Interviewer: The target is the thioredoxin-like protein YdfQ from Prolixibacter, possibly one domain of it, and the binder is a nanobody. Each chain is numbered sequentially.

Target sequence: MHFEELVETEALVLLYFTGPNCSVCHVLRPKVEALVQSEFPKVAFRAVSVDQEPELAASFSVFTVPTVIFFAEGKETFRKVRAFSLDELQGDMSRIYRFFED

Starting nanobody, the first template: QVQLVESGGGLVQAGGSLRLSCVVSGSVSSVSITGWYRQAPGKQRELVAAILPRGRTKYVDSVKGRFTISKDNAKKTVYLQMNSLKPEDTADYFCNLNDLLRPGDDVWGQGTQVTVSS

Predicted complex (target, then binder):
Amino acid sequence: MHFEELVETEALVLLYFTGPNCSVCHVLRPKVEALVQSEFPKVAFRAVSVDQEPELAASFSVFTVPTVIFFAEGKETFRKVRAFSLDELQGDMSRIYRFFED
Amino acid sequence: QVQLVESGGGLVQAGGSLRLSCVVSGSVSSVSITGWYRQAPGKQRELVAAILPRGRTKYVDSVKGRFTISKDNAKKTVYLQMNSLKPEDTADYFCNLNDLLRPGDDVWGQGTQVTVSS
């Protein structure tokens, strides 16, 4: 599984779990990507389709979409399930990201 | 529960050196950031140096090249070696443990004063 290796080798990873029939996921995804690109450029962002990667979703205990999981140093630090604000996501990411800025 | 006890502060002339120690007791998560913060009179507490869970270190720009953070896992002690001290390094220095898995549950020591005279 390429995503498990990514989590172990990269300092900061945000996995965005999505599905083909999730309209909320499609609206939210570009907003999360923009946030990462503008405020967290060192974070590796990857979208995971739960229908194409069901074993991966299960291994991370992801049972609904959208779900985001933020990893630092190979460990999950937090996740957000279904309904979350971009402000909450940014705040939680910022608390950890500051230790990885130069 | 985790406790942090700092020592090693004092009065030193500019250009001098001090070594701060932070002894960590209790159970510590493997995904914790340990570090040193400082607070000068009238200023906000700022990060000085940190050791990330996999051993990478981070420093505030004003101390790079002068300060070195390290740890001794056997002694559960985090050190801050401060060289080429300047009057602007005068502050209370605090050891901190930040558990990445439990946001908002930082553990702080009581602090140790460093005073650098010119």
């Amino acid at each position: 599984m390429h995503f498990e290796e990514l989590v172990e080798t990269e300092a900061l990873v945000l996995l965005y779990f999505t599905g083909p029939n999730c309209s909320v996921c499609h609206v939210l995804r570009p907003k999360v990507e923009a946030l990462v690109q503008s405020e967290f450029p060192k974070v590796a962002f990857r979208a995971v389709s739960v229908d194409q990667e069901p074993e991966l979703a299960a291994s991370f205990s992801v049972f609904t979409v959208p779900t985001v999981i933020f990893f630092a140093e190979g460990k999950e630090t937090f996740r957000k399930v279904r309904a979350f604000s971009l402000d909450e996501l940014q705040g939680d990411m910022s608390r950890i990201y500051r230790f990885f800025e130069d | 529960q985790v406790q942090l006890v700092e020592s090693g502060g004092g009065l030193v002339q500019a250009g001098g050196s001090l070594r701060l120690s932070c002894v960590v007791s209790g159970s510590v998560s493997s995904v914790s950031i340990t570090g040193w913060y400082r607070q000068a009179p009238g200023k906000q507490r700022e990060l000085v140096a940190a050791i990330l869970p996999r051993g990478r270190t981070k420093y505030v720009d004003s101390v790079k090249g002068r300060f070195t953070i390290s740890k001794d896992n056997a002694k559960k002690t985090v050190y801050l070696q401060m060289n080429s001290l300047k009057p602007e390094d005068t502050a209370d220095y605090f050891c901190n443990l930040n558990d990445l898995l439990r946001p908002g549950d930082d553990v702080w020591g009581q602090g140790t004063q460093v005073t650098v005279s010119s």

Designer: Every structure and every effect on binding discussed here comes from a structure prediction model's scoring of the interface, not from an experiment.

Interviewer: The first candidate carries two mutations in the second binding loop, CDR2: Pro53Leu and Arg56Ser. How does it fare?

Designer: It scores above the template and replaces it. Pro53 rests on the target's Glu73, in a loop. Leu53 reaches further, touching Ala72, Glu73 and Lys75, and its backbone hydrogen-bonds to Glu73. Arg56 gives up its contact with the target's Phe100, and Ser56 only grazes Glu73. The broader contact at 53 may outweigh that loss, but the pair is not separated.

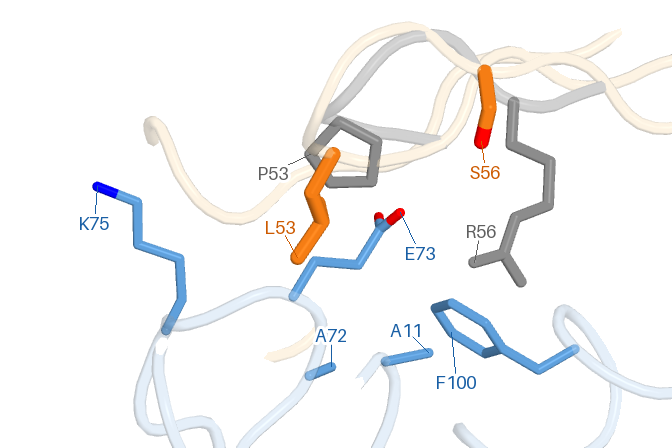
Close-up of Pro53Leu and Arg56Ser with target residues Ala11, Ala72, Glu73, Lys75 and Phe100; the old side chains are gray, the new ones orange and the target's residues blue. Throughout, dashed lines are the polar contacts of just the one model drawn; the text follows the consensus of the predictions, so the two can differ.

Interviewer: On that new template, take Ile33Val in CDR1 with Leu101Ala and Pro103Lys in CDR3.

Designer: This trio is expected to help, and it becomes the template. Val33 still sits against the target's Phe99, and Ala101 still meets Thr77. The clearest change is at 103: Pro103 lies against Arg95, while Lys103 keeps that contact and adds a salt bridge with Asp92. It also sits near Lys80, which has the same charge. The attraction to Asp92 probably counts for more, though the three mutations arrive together.

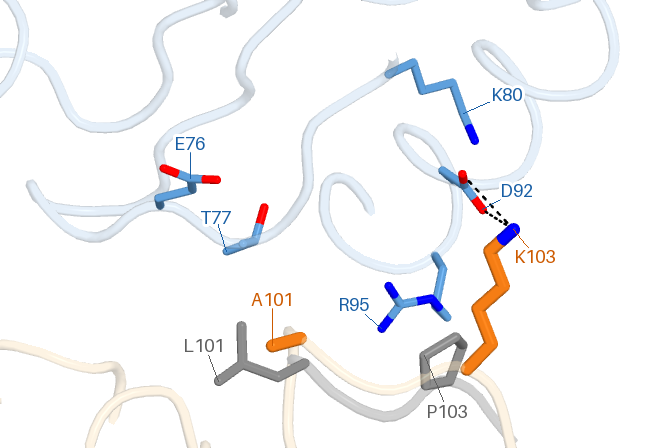
Close-up of Pro103Lys and Leu101Ala with target residues Glu76, Thr77, Lys80, Asp92 and Arg95.

Interviewer: Next, Ser30Met in CDR1, plus Leu52Pro and Leu53Val in CDR2.

Designer: Far below the template, which stays. Leu52 covers the target's Glu73 and Phe100; Pro52 only skims Glu73. Val53 is reduced to a similar touch, losing Ala72, Lys75 and the backbone hydrogen bond. Met30 does no more than Ser30, at the edge of Lys75. Ala101 also loses Thr77. New contacts from Ala50 to Phe99 and from Gly55's backbone to Glu73 don't make up for this. The likeliest reason is lost hydrophobic contact at 52 and 53.

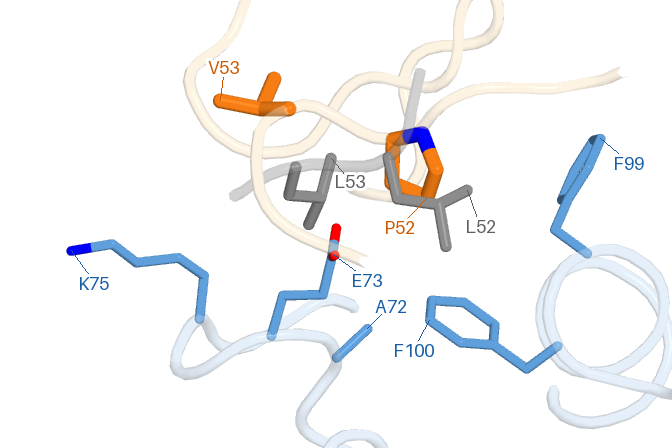
Close-up of Leu53Val and Leu52Pro with target residues Ala72, Glu73, Lys75, Phe99 and Phe100.

Interviewer: What about Val33Phe in CDR1 with Lys58Tyr at the end of CDR2?

Designer: That pair is expected to hurt badly, so the template is unchanged. Val33 and Lys58 both lie against the target's Phe99. With Phe33 and Tyr58, the model no longer places the nanobody with any confidence, so there are no new contacts to interpret. Two bulky aromatic rings may be too much for the space around Phe99, but which one matters more is unknown.

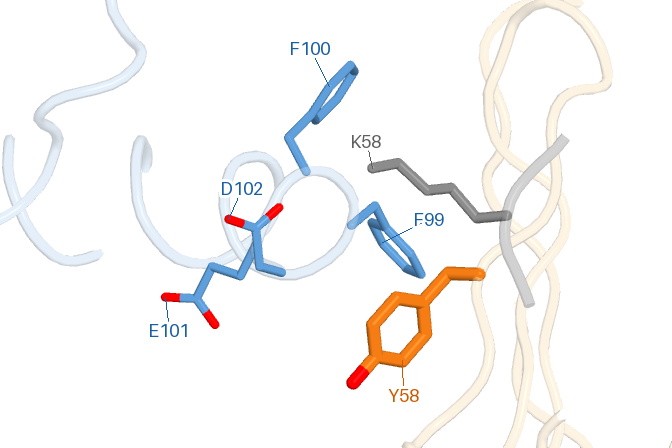
Close-up of Lys58Tyr with target residues Phe99, Phe100, Glu101 and Asp102.

Interviewer: Now Arg54Gly in CDR2, together with Lys103Pro in CDR3.

Designer: It scores far below the template and is dropped. Arg54 makes a salt bridge with the target's Glu8, and its side chain hydrogen-bonds to the backbone of Glu8 and Glu73. Lys103 has its salt bridge with Asp92. Neither Gly54 nor Pro103 carries a charge, so both attractions become impossible, which probably explains why the predicted placement becomes unreliable.

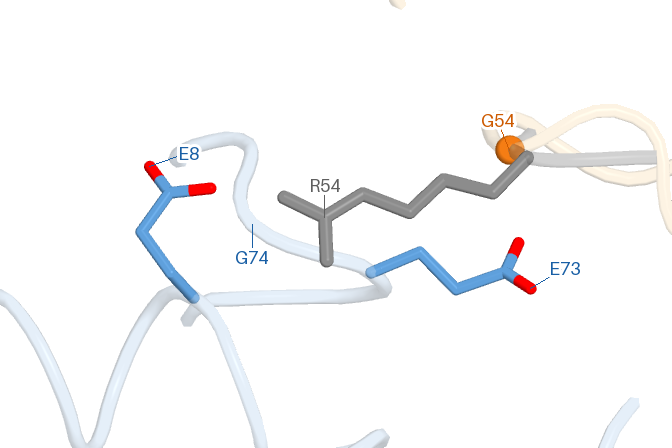
Close-up of Arg54Gly with target residues Glu8, Glu73 and Gly74.

Interviewer: Lys58Arg in CDR2 and Ala101Val in CDR3 are both modest changes. What do they do?

Designer: The candidate scores below the template, though not drastically. Lys58 rests on the target's Phe99, whereas Arg58 makes only glancing contact with Phe99, Phe100 and Asp102. Val101 keeps Ala101's contact with Thr77, and Leu53 loses Ala72. Since arginine keeps the positive charge, its different size and shape may be what fits less well.

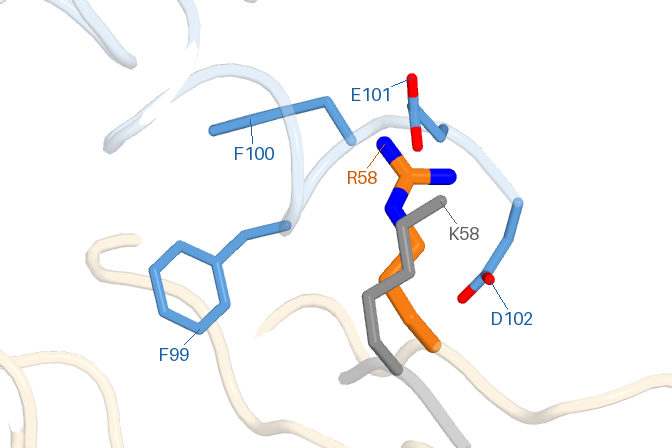
Close-up of Lys58Arg with target residues Phe99, Phe100, Glu101 and Asp102.

Interviewer: The template still has Leu53 and Arg54. The next candidate makes both methionine: Leu53Met and Arg54Met.

Designer: This is expected to hurt, and the template stands. Met53 merely brushes the target's Glu73, losing Ala72, Lys75 and the backbone hydrogen bond. Met54 still lies against Glu73 but loses everything Arg54 has at Glu8. Methionine has no charge to offer that acid, which is a probable part of the drop.

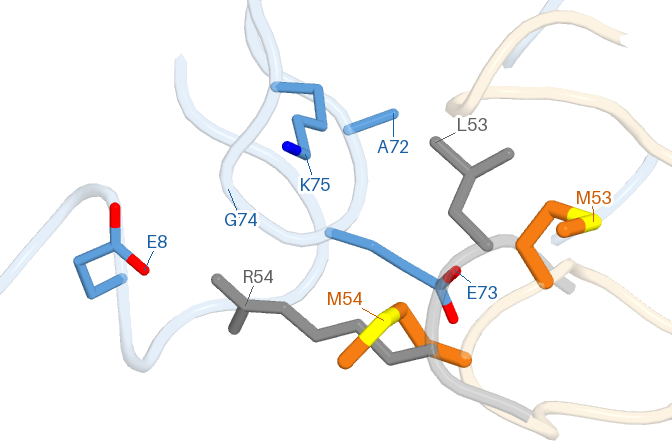
Close-up of Arg54Met and Leu53Met with target residues Glu8, Ala72, Glu73, Gly74 and Lys75.

Interviewer: Then Val31Pro in CDR1 and Arg102Leu in CDR3.

Designer: Another score below the template, so neither is kept. Val31 sits on the target's Lys75, and Pro31 hardly reaches it. Arg102 is at the fringe of Arg95, while Leu102 finds a new contact with Phe78. Elsewhere, Leu53 loses Ala72, Arg54 its salt bridge with Glu8, and Ala101 its contact with Thr77. Those wider losses fit the lower score, but the contacts don't show which mutation causes them.

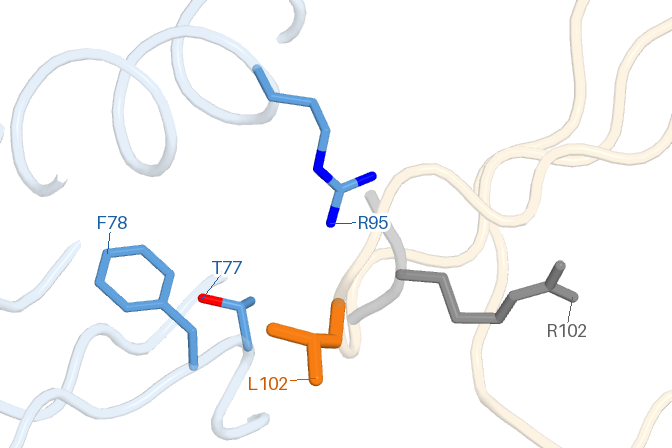
Close-up of Arg102Leu with target residues Thr77, Phe78 and Arg95.

Interviewer: Position 54 comes up again, as Arg54Asn, with Asp99Tyr in CDR3.

Designer: Far below the template. Once more the model finds no placement it trusts. Asn54 is polar but uncharged, so it cannot replace the salt bridge from Arg54 to the target's Glu8, and that is a plausible cause. Asp99 only skirts Arg95 in the template, so the effect of Tyr99 is harder to judge.

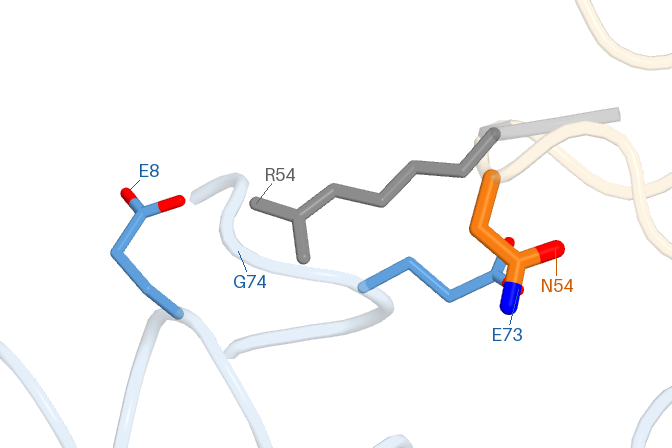
Close-up of Arg54Asn, with the variant laid onto the earlier design's pose, and target residues Glu8, Glu73 and Gly74.

Interviewer: And Ser56Glu in CDR2 with Lys103Tyr in CDR3?

Designer: A large predicted loss, and the template remains. Ser56 hydrogen-bonds to the target's Glu73, and Lys103 pairs with Asp92. In the new model neither Glu56 nor Tyr103 holds on to the target, although Asn98 gains a hydrogen bond to Arg95. A negative charge at 56 probably repels Glu73, while tyrosine at 103 gives up the attraction to Asp92.

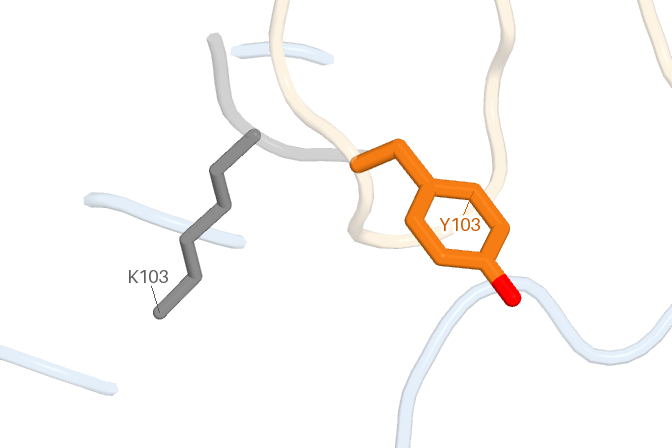
Close-up of Lys103Tyr, with the old binder laid onto the new pose; no target residue is close enough to be drawn.

Interviewer: Val31Trp in CDR1 and Leu53Val in CDR2 come next.

Designer: Together they score far below the template, with no reliable placement. Val31 lies on the target's Lys75, next to where Leu53 spans Ala72, Glu73 and Lys75. Tryptophan is much larger than valine and may crowd this patch, but Val53 changes at the same time, so the blame can't be assigned.

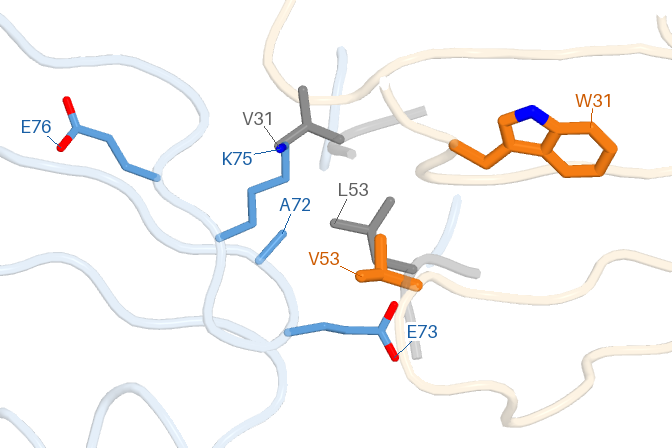
Close-up of Leu53Val and Val31Trp with target residues Ala72, Glu73, Lys75 and Glu76.

Interviewer: Two more in CDR2: Leu53Lys and Lys58Tyr.

Designer: Expected to hurt strongly; the template is kept. The predicted placement is again untrustworthy. Lys53 would put a positive charge where Leu53 touches the target's Lys75, so repulsion is a reasonable guess. Tyr58 replaces the lysine at Phe99, and both candidates carrying it fare very poorly, each time with a partner.

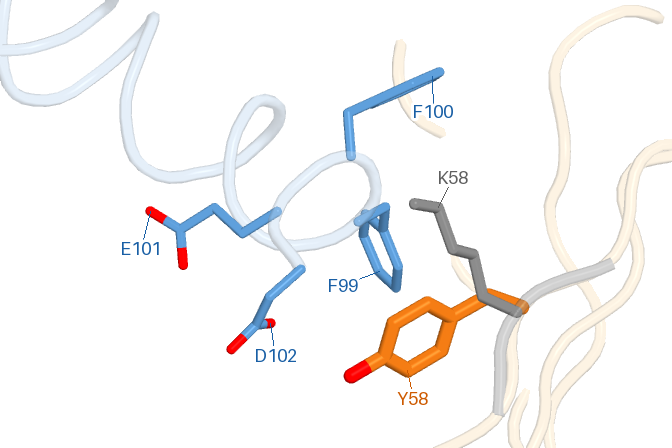
Close-up of Lys58Tyr, with the variant laid onto the earlier design's pose, and target residues Phe99, Phe100, Glu101 and Asp102.

Interviewer: Moving to CDR3, the next pair is Asn98Glu and Asp99Asn.

Designer: It scores above the template and takes its place. Asn98 rests on the target's Phe99. Glu98 keeps that contact and adds salt bridges with Arg95 and Arg98, so a negative charge seems to suit this basic patch. Asn99 gains a backbone hydrogen bond to Arg95. Around them, Tyr37 hydrogen-bonds to Arg98, and Leu47 and Ala50 reach Phe99, while Leu53 loses Ala72.

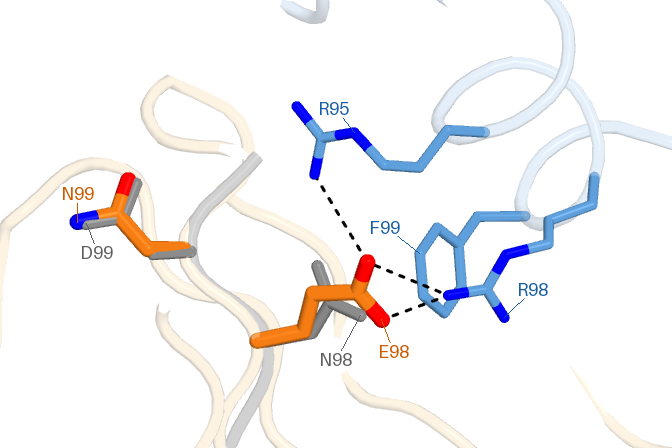
Close-up of Asn98Glu and Asp99Asn with target residues Arg95, Arg98 and Phe99.

Interviewer: The next candidate has four mutations: Leu52Lys and Leu53Pro in CDR2, Arg102Lys and Asp106Thr in CDR3.

Designer: The set is expected to help and becomes the template. Lys52 still covers the target's Phe99 and Phe100, and its side chain adds a hydrogen bond to the backbone of Phe99. That is probably the main gain, because the other changes offer little: Pro53 keeps Glu73 but loses Lys75 and the backbone hydrogen bond, Lys102 only skims Arg95 as Arg102 does, and residue 106 has no lasting contact either way. Asn99 also loses its hydrogen bond to Arg95.

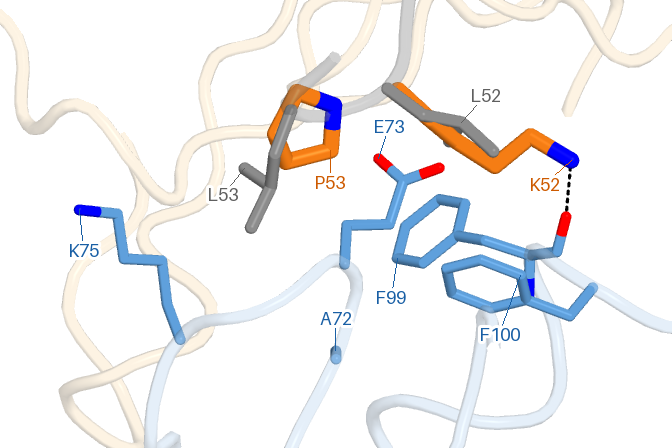
Close-up of Leu52Lys and Leu53Pro with target residues Ala72, Glu73, Lys75, Phe99 and Phe100.

Interviewer: With proline now back at 53, the following candidate is Val31Ala and Pro53Leu.

Designer: It scores above the template and is carried forward. Leu53 recovers its contact with the target's Lys75 and its backbone hydrogen bond to Glu73. Ala31 still meets Lys75, and Ser30 now hydrogen-bonds to that lysine. Arg54 loses a backbone hydrogen bond to Glu73 but keeps its salt bridge. Leucine's wider contact may explain the gain, though the smaller residue at 31 could contribute.

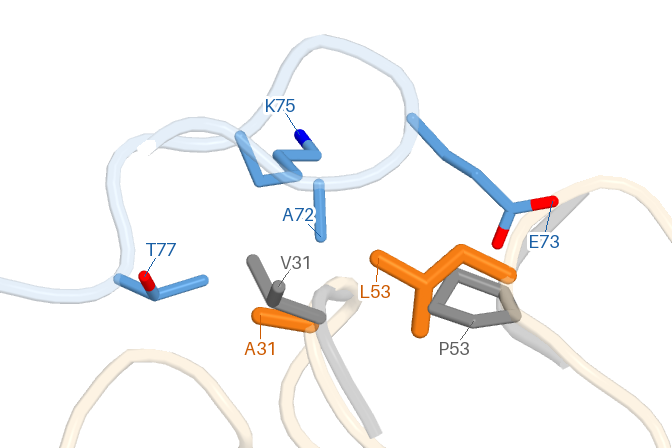
Close-up of Pro53Leu and Val31Ala with target residues Ala72, Glu73, Lys75 and Thr77.

Interviewer: On that template, Lys58Gly in CDR2 and Leu100Ile in CDR3?

Designer: Below the template, so it is set aside. Lys58 touches the target's Phe99, and its side chain hydrogen-bonds to the backbone of Glu101. Gly58 has no side chain to do either and just grazes Asp102, the likelier source of the loss. Ile100 keeps Leu100's contacts with Arg95, Ile96 and Phe99 and adds Thr77. Ser30 loses its bond to Lys75.

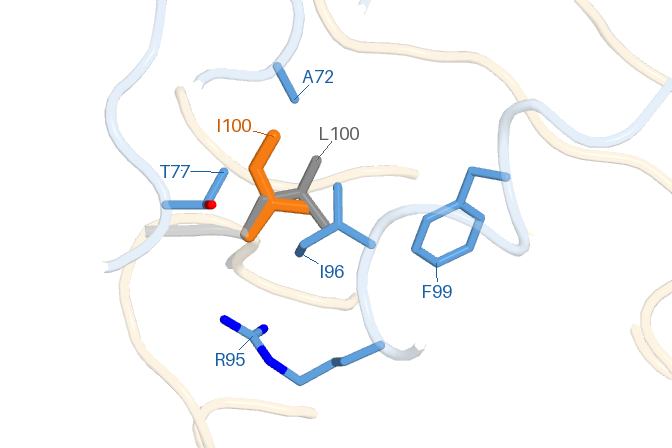
Close-up of Leu100Ile with target residues Ala72, Thr77, Arg95, Ile96 and Phe99.

Interviewer: Leu53Asp with Leu100Val?

Designer: Far below the template. Asp53 keeps the backbone hydrogen bond to the target's Glu73 but not the side-chain contact with Glu73 and Lys75; a small, charged residue is probably a poor replacement for leucine's hydrophobic surface. Val100 gains Thr77 but loses Phe99, which Leu47 loses too. Arg54 regains a backbone hydrogen bond to Glu73, without rescuing the score.

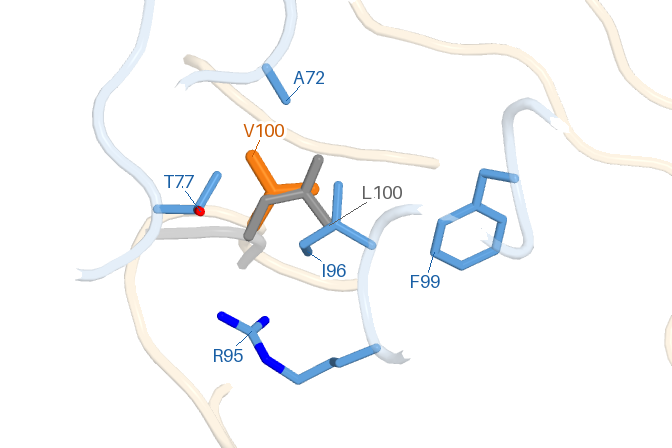
Close-up of Leu100Val with target residues Ala72, Thr77, Arg95, Ile96 and Phe99.

Interviewer: And Leu53Tyr with Asn99Asp?

Designer: This pair is expected to hurt, though less severely. Tyr53 still covers the target's Glu73 and Lys75, and its side chain hydrogen-bonds to the backbone of Ala72, but its own backbone bond to Glu73 is gone. Arg54 and Ser56 each gain a hydrogen bond to Glu73, Leu47 loses Phe99, and Asp99 stays at the margin of Arg95. These contacts don't really explain the lower score.

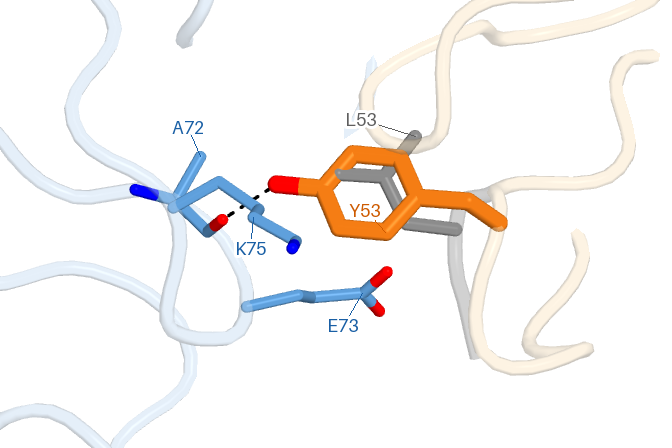
Close-up of Leu53Tyr with target residues Ala72, Glu73 and Lys75.

Interviewer: Then Lys52Leu and Arg54Phe in CDR2, with Leu100Val in CDR3.

Designer: Far below the template, which holds. Leu52 still covers the target's Phe99 and Phe100 but loses the hydrogen bond to Phe99's backbone. Phe54 stays against Glu73 without the salt bridge to Glu8 or the side-chain hydrogen bonds. Val100 again swaps Phe99 for Thr77. Losing the charge at 54 is a likely contributor, but the three mutations can't be separated.

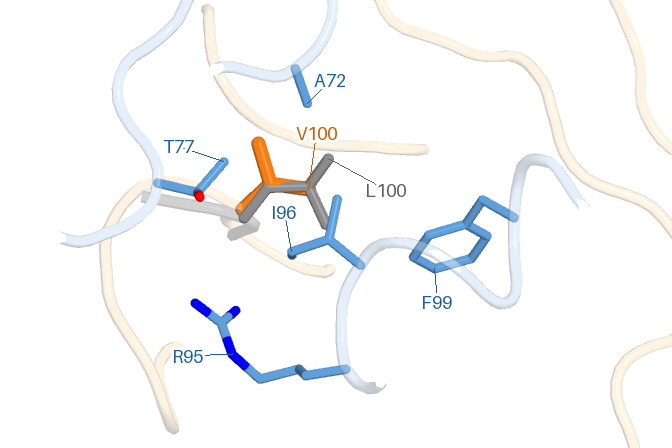
Close-up of Leu100Val with target residues Ala72, Thr77, Arg95, Ile96 and Phe99.

Interviewer: So which design is the overall best?

Designer: The template that arose from Val31Ala and Pro53Leu. It scores far above the starting nanobody, and its interface is modelled with confidence. Whether it really binds is unknown.

Final nanobody: QVQLVESGGGLVQAGGSLRLSCVVSGSVSSASVTGWYRQAPGKQRELVAAIKLRGSTKYVDSVKGRFTISKDNAKKTVYLQMNSLKPEDTADYFCNLENLAKKGDTVWGQGTQVTVSS

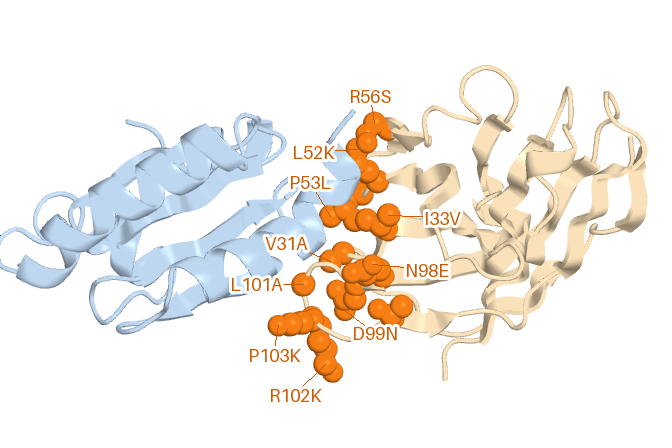
The whole final complex, with the target pale blue, the binder pale orange and the side chains that differ from the start shown as orange spheres.

Interviewer: What does this target want from a binder?

Designer: The predictions favor matching charges around a hydrophobic center. On the nanobody, Arg54 faces the target's Glu8 and Glu73; glycine, asparagine, methionine and phenylalanine there all score lower. Lys103 suits Asp92, and proline or tyrosine in its place goes with large losses. Glu98 suits the target's arginines, on the evidence of a single pair. Position 56 favors small serine over glutamate, which would face Glu73.

Around the target's Phe99, the predictions favor Lys58 over tyrosine, arginine or glycine, and Lys52 over leucine or proline. Val33 is preferred to phenylalanine, and Leu100 to valine or isoleucine. Near Lys75, a small Ala31 looks better than proline or tryptophan.

Position 53 favors leucine: replacing proline with it accompanies a gain twice, while valine, methionine, lysine, aspartate and tyrosine all accompany losses. The exception is proline, which came in with a helpful group of four, probably carried by Lys52.

The things to avoid are uncharged residues at 54 and 103, an acid at 56, and large aromatics at 33, 58 or 31. Every mutation here was tried alongside at least one other, so each of these preferences is a well-supported guess at best, not an isolated effect.